Substitutions in a nanobody against a bacterial PPC domain

The binder covered a mixed surface on a bacterial PPC domain-containing protein. One part was a helix bearing both glutamates and arginines. The rest was mostly strands and loops, where aromatic side chains lay among asparagines and charged residues. All structures and binding outcomes here came from computation, and none was measured.

The target sequence was: MEYKRFGQKIILRLNPGEEVTECIREVCRTEKVALGEVSGLGAACEVELGVFDTTQKKYYGKSFKGIYEIASLTGNITQQGENPYLHLHMVIGNPLDGECHGGHLNRAVISATAEIFITVIDGTAGRRMSETIGLNLIEFPQA

The starting nanobody was: QVQLVESGGGLVQPGRSLRLSCAASGYTLRYELLAWYRQAPGKQRELVASIDSKGYTDYADSVKGRFTISRDNGKNTVYLQMNSLKPEDTAVYYCNVNEIDYWGQGTQVTVSS

Residues are numbered sequentially along each chain, without an antibody numbering scheme. Substitutions were always in the binder, and each mutant was compared with the working design, the best found up to then.

With Asp58→Gln + Asn98→Phe, predicted binding fell sharply. Asp58 in CDR2 had hydrogen-bonded to the backbone of target Glu82, despite their like charges, and Asn98 in CDR3 to the side chain and backbone of target Asn106. A phenyl ring cannot make such bonds, but the mutant could not be placed reliably on the target, and neither substitution could be blamed alone.

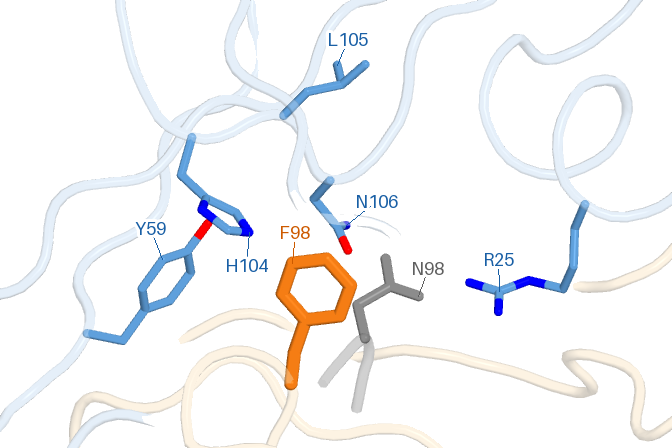
Asn98→Phe near target Arg25, His104 and Asn106, with the old side chain gray, the new one orange and target residues blue. Throughout, dashed lines are the polar contacts of just the one model drawn; a bond that most other predictions lack is treated as absent in the text.

The computed verdict on Leu33→Phe was greatly reduced binding. Leu33 in CDR1 had only grazed target Arg25, Asn83 and Pro84. Phenylalanine offered this largely polar patch no hydrogen-bonding group, though without a dependable model of the complex the cause remained uncertain.

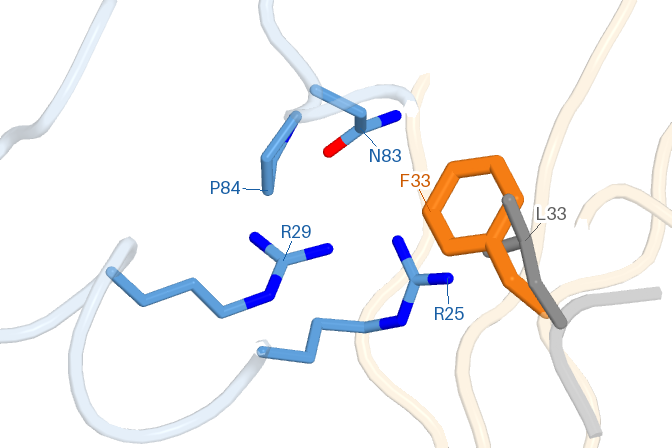
Leu33→Phe near target Arg25, Asn83 and Pro84.

Ser50→His left the nanobody a much weaker predicted binder. The small hydroxyl of this CDR2 serine had hydrogen-bonded to target Asn83. An imidazole ring may have been too large to do the same, but no trustworthy bound arrangement emerged to show it.

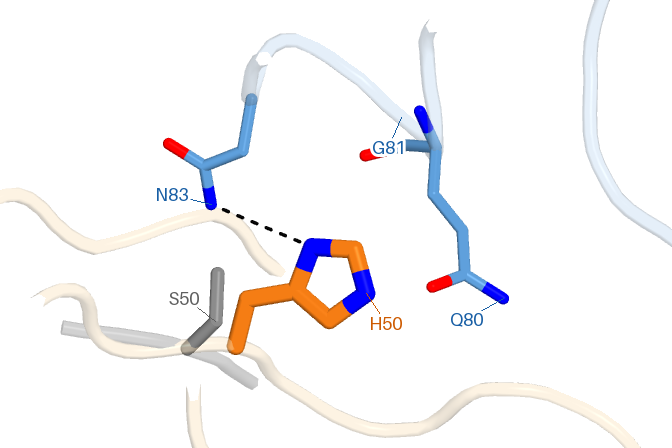
Ser50→His near target Gln80, Gly81 and Asn83.

Leu33→Glu + Ser53→Asn was expected to lower affinity greatly. The mutant put a charge in place of the lightly engaged leucine and replaced the CDR2 serine that had hydrogen-bonded to target Glu22. Its position on the target was unresolved, so the two effects could not be separated.

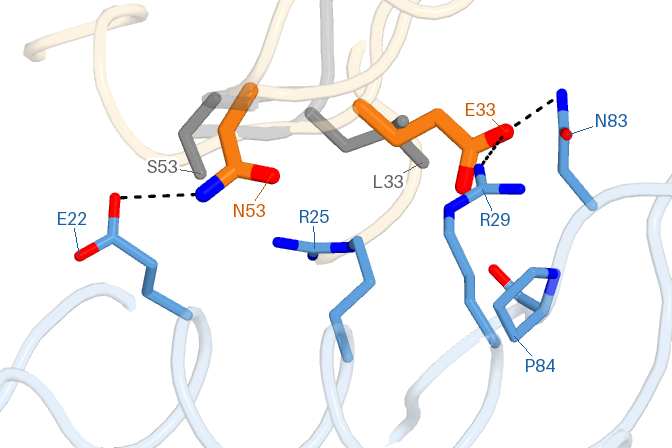
Leu33→Glu + Ser53→Asn near target Glu22, Arg25 and Asn83.

When Leu33→Asp was made alone, modelled binding dropped steeply, again with no reliable placement. A carboxylate might have seemed a natural partner for nearby target Arg25, but proximity does not guarantee a salt bridge, and shielding an unpaired charge from water is costly.

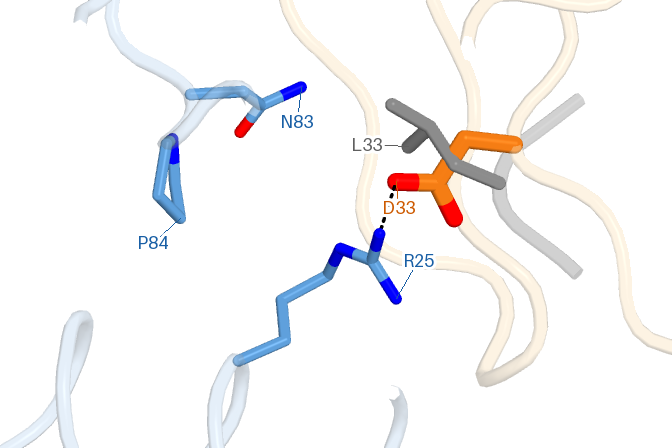
Leu33→Asp near target Arg25, Asn83 and Pro84.

The prediction for Glu32→Asp + Asp101→Pro was improved binding. Glu32 in CDR1 had only brushed target Asn106 and Arg107, whereas the shorter aspartate formed a salt bridge with Arg107. In CDR3, Asp101 had rested against target Tyr59 and Asn106. Proline lay against Tyr59, His104 and Leu135, plausibly a better home for a nonpolar ring than for a charge. The backbone of binder Thr28 also gained a hydrogen bond to Arg107. Either substitution could have driven the gain, and both entered the working design.

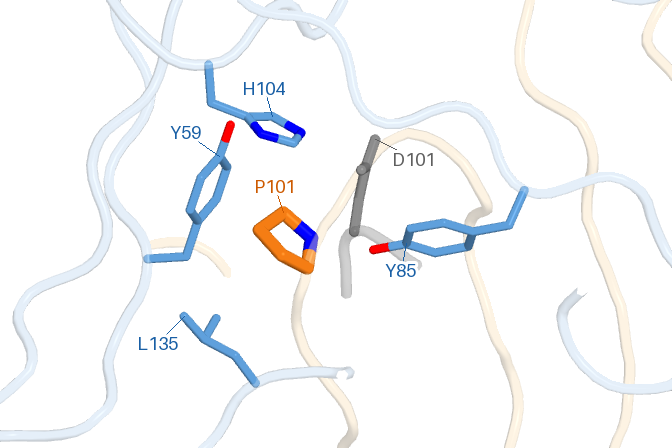
Asp101→Pro near target Tyr59, His104 and Leu135, with the old binder laid onto the new pose.

Tyr31→Arg made for a weaker binder in the model. This CDR1 tyrosine had spread across target Glu19, Arg107 and Val109. Arginine instead formed a salt bridge with target Glu22, while binder Ser53 lost its hydrogen bond to that glutamate and Thr28 lost its bond to Arg107. The new charge pair apparently did not repay these losses.

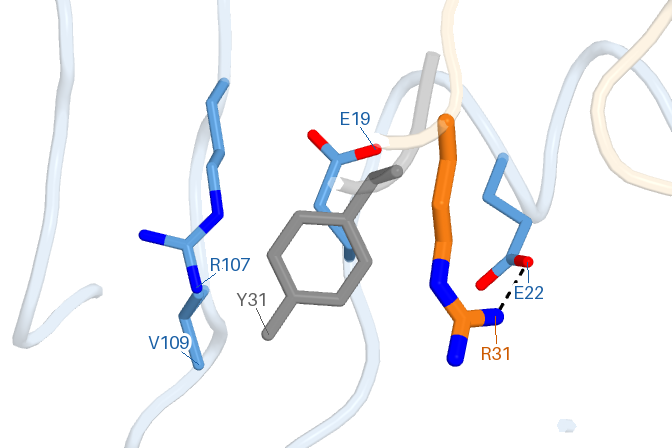
Tyr31→Arg near target Glu19, Glu22, Arg107 and Val109.

Glu99→Asp was expected to raise affinity. The CDR3 glutamate had formed a salt bridge with target Arg25, touched Thr21 and Asn106, and bonded through its backbone to His104. Aspartate made only glancing contact with target Tyr85 in this model, so local contacts did not explain the gain. Elsewhere, binder Leu47 regained contact with target Gln80, and Asp58 bonded to the backbone of target Glu82. The substitution was carried forward.

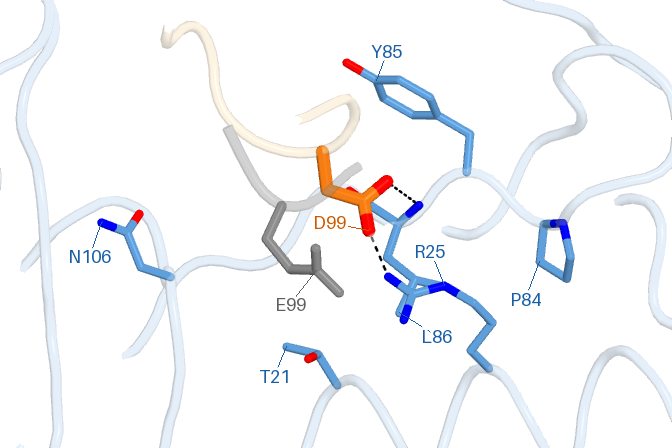
Glu99→Asp near target Thr21, Arg25, Tyr85 and Asn106.

With Asn98→Thr, predicted binding stayed about the same. Asn98 had no persistent target contact in the working design at this stage. Threonine leaned on target Tyr85, while binder Asp58 lost touch with target Gly81. This modest exchange brought no clear advantage, and asparagine stayed.

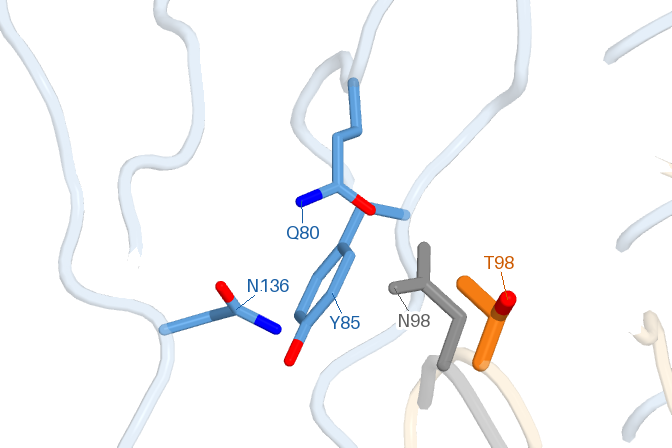
Asn98→Thr near target Gln80, Tyr85 and Asn136.

The modelled result of Tyr31→Ser was much poorer binding. The tyrosine had covered target Glu19, Glu22 and Arg107, which serine hardly reached. The links from binder Thr28 and Asp32 to Arg107 also disappeared. Together with the arginine mutant, this suggested that the broad ring both supplied contact and held CDR1 in place.

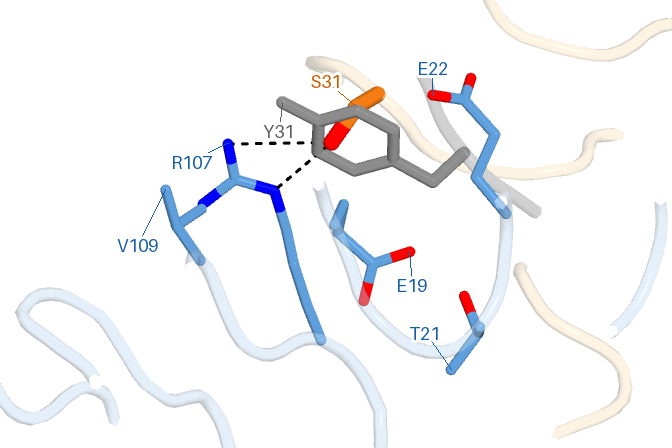
Tyr31→Ser near target Glu19, Glu22 and Arg107.

Leu33→Tyr + Asn98→Glu left a far weaker binder by prediction. Where leucine had made little contact, tyrosine met target Arg25 and hydrogen-bonded to Asn83. Glu98, replacing the unengaged asparagine, formed a salt bridge with Arg25 and bonded to the backbone of target Leu86. However, binder Thr28 and Asp32 again lost their hold on Arg107, so attractive local contacts came with losses elsewhere.

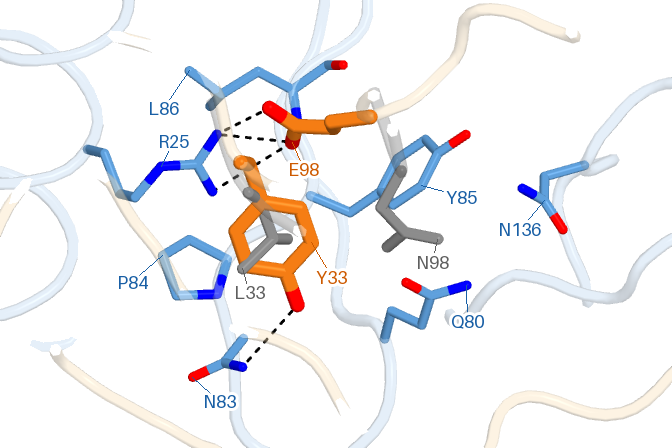
Leu33→Tyr + Asn98→Glu near target Arg25, Asn83 and Leu86.

Leu33→Tyr alone was expected to strengthen binding. The ring again lay against target Arg25 with a hydrogen bond to Asn83, and this time the Arg107 links survived. Framework Gln44 of the binder also reached target Arg128 and Met129, although binder Tyr37 and Asp58 lost hydrogen bonds. The result implicated Glu98, alone or in combination, in the previous loss. The contrast with phenylalanine suggested that the hydroxyl mattered, though that mutant had been made in an earlier background. Tyr33 joined the working design.

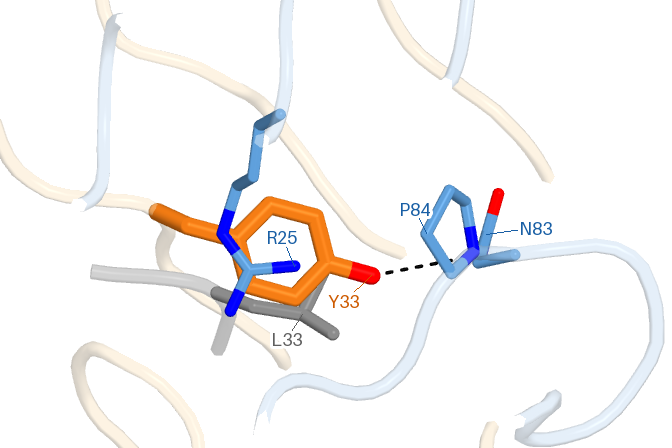
Leu33→Tyr near target Arg25, Asn83 and Pro84.

When Tyr56→Asp + Pro101→Thr was introduced, computed binding went far down. Tyr56 in CDR2 had rested on target Arg29, and aspartate made no lasting contact despite its complementary charge. Threonine kept target Tyr59 and hydrogen-bonded to Asn106, but gave up proline's contacts with Phe52, His104 and Leu135. Both sites lost close contact, so either could have been responsible.

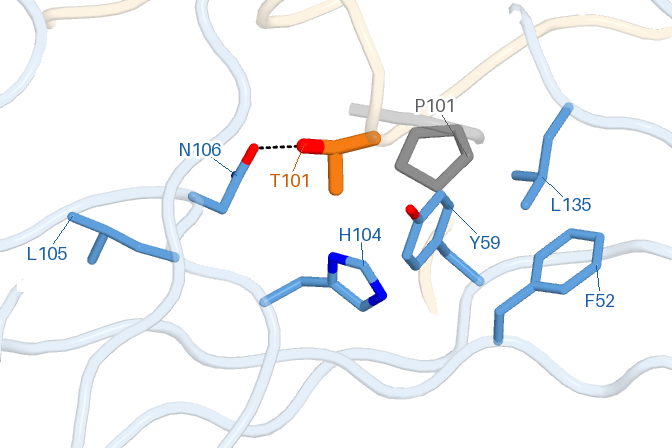
Pro101→Thr near target Phe52, Tyr59, His104, Asn106 and Leu135.

The verdict on Pro101→Asp, a return to the starting residue, was greatly reduced predicted binding. Proline had nestled among target Phe52, Tyr59, His104 and Leu135, and the mutant yielded no convincing complex. This isolated proline's value in the working design, which probably came from its nonpolar surface, its stiffening of CDR3, or both.

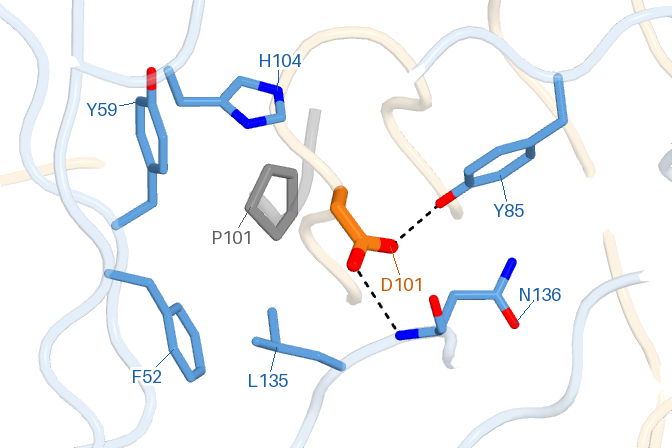
Pro101→Asp near target Phe52, Tyr59, His104 and Leu135.

Ile100→Phe gave a weaker modelled binder. The CDR3 isoleucine had touched target Tyr59, His104 and Asn106. Phenylalanine left Asn106 and reached Phe52 and Leu135, overlapping the patch used by binder Pro101. Binder Gln1 and Gln44 lost hydrogen bonds to the backbones of target Gly61 and Met129, suggesting that the larger ring shifted the binder's seating.

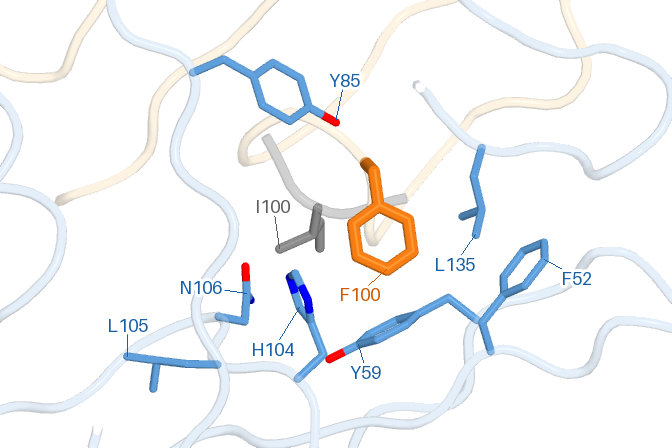
Ile100→Phe near target Phe52, Tyr59, His104 and Leu135.

Asn98→Thr + Asp99→Glu was expected to lower affinity. In the working design as now modelled, Asn98 hydrogen-bonded to target Asn106, while Asp99 formed a salt bridge with Arg25 and bonded to Tyr85 and the Leu86 backbone. Threonine traded Asn106 for Tyr85, and glutamate kept the Arg25 and Leu86 links. Binder Tyr27 also lost its bond to Asn106. The outcome agreed with the earlier preference for aspartate, but threonine, once neutral, now removed hydrogen bonds and may have shared responsibility.

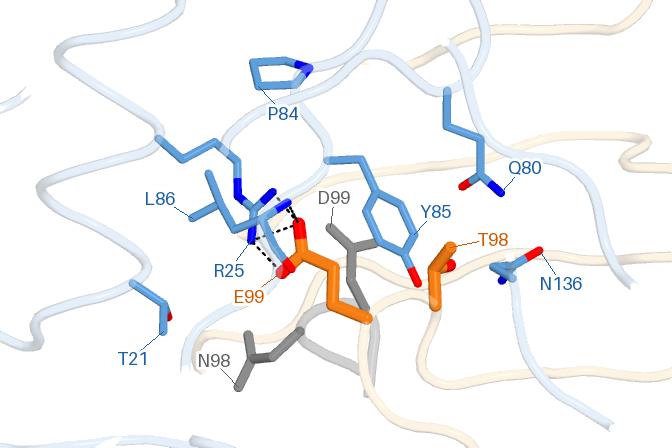
Asn98→Thr + Asp99→Glu near target Arg25, Tyr85 and Leu86.

The best design overall carried Glu32→Asp + Leu33→Tyr + Glu99→Asp + Asp101→Pro. It was predicted to bind far better than the starting nanobody, with a confidently modelled interface.

Its sequence was: QVQLVESGGGLVQPGRSLRLSCAASGYTLRYDYLAWYRQAPGKQRELVASIDSKGYTDYADSVKGRFTISRDNGKNTVYLQMNSLKPEDTAVYYCNVNDIPYWGQGTQVTVSS

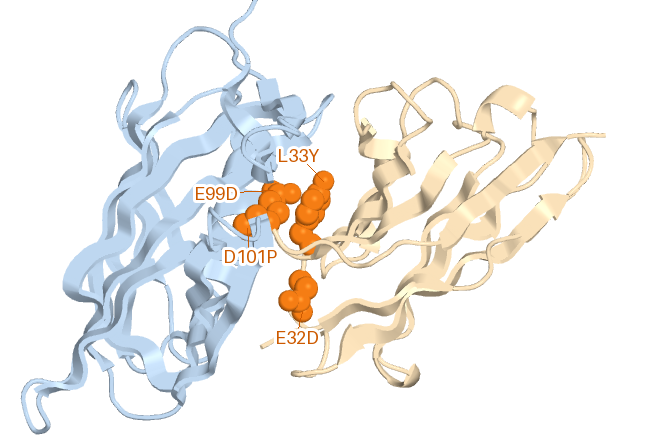
The final complex, with the target pale blue, the binder pale orange and side chains that differ from the start as orange spheres.

For this target, the predictions favored a CDR1 anchored around target Arg107, with a broad aromatic ring at binder position 31, a bonded Thr28 backbone and a salt-bridging aspartate at 32, although that aspartate was never tested alone. At 33 they favored tyrosine, able both to lie against target Arg25 and to hydrogen-bond to Asn83. In CDR3 they favored a small polar residue at 98, the shorter acid at 99 near target Arg25, isoleucine at 100, and proline at 101 against target Phe52, Tyr59, His104 and Leu135. In CDR2 they supported keeping the small Ser50 beside target Asn83 and, less certainly, Ser53 and Tyr56 against the helix.

The predictions argued against replacing Tyr31 with arginine or serine, placing an acid or phenylalanine at 33, enlarging 50 or 100, and putting a charge at 101. They also discouraged adding salt bridges at the expense of existing contacts, particularly those holding CDR1 to target Arg107.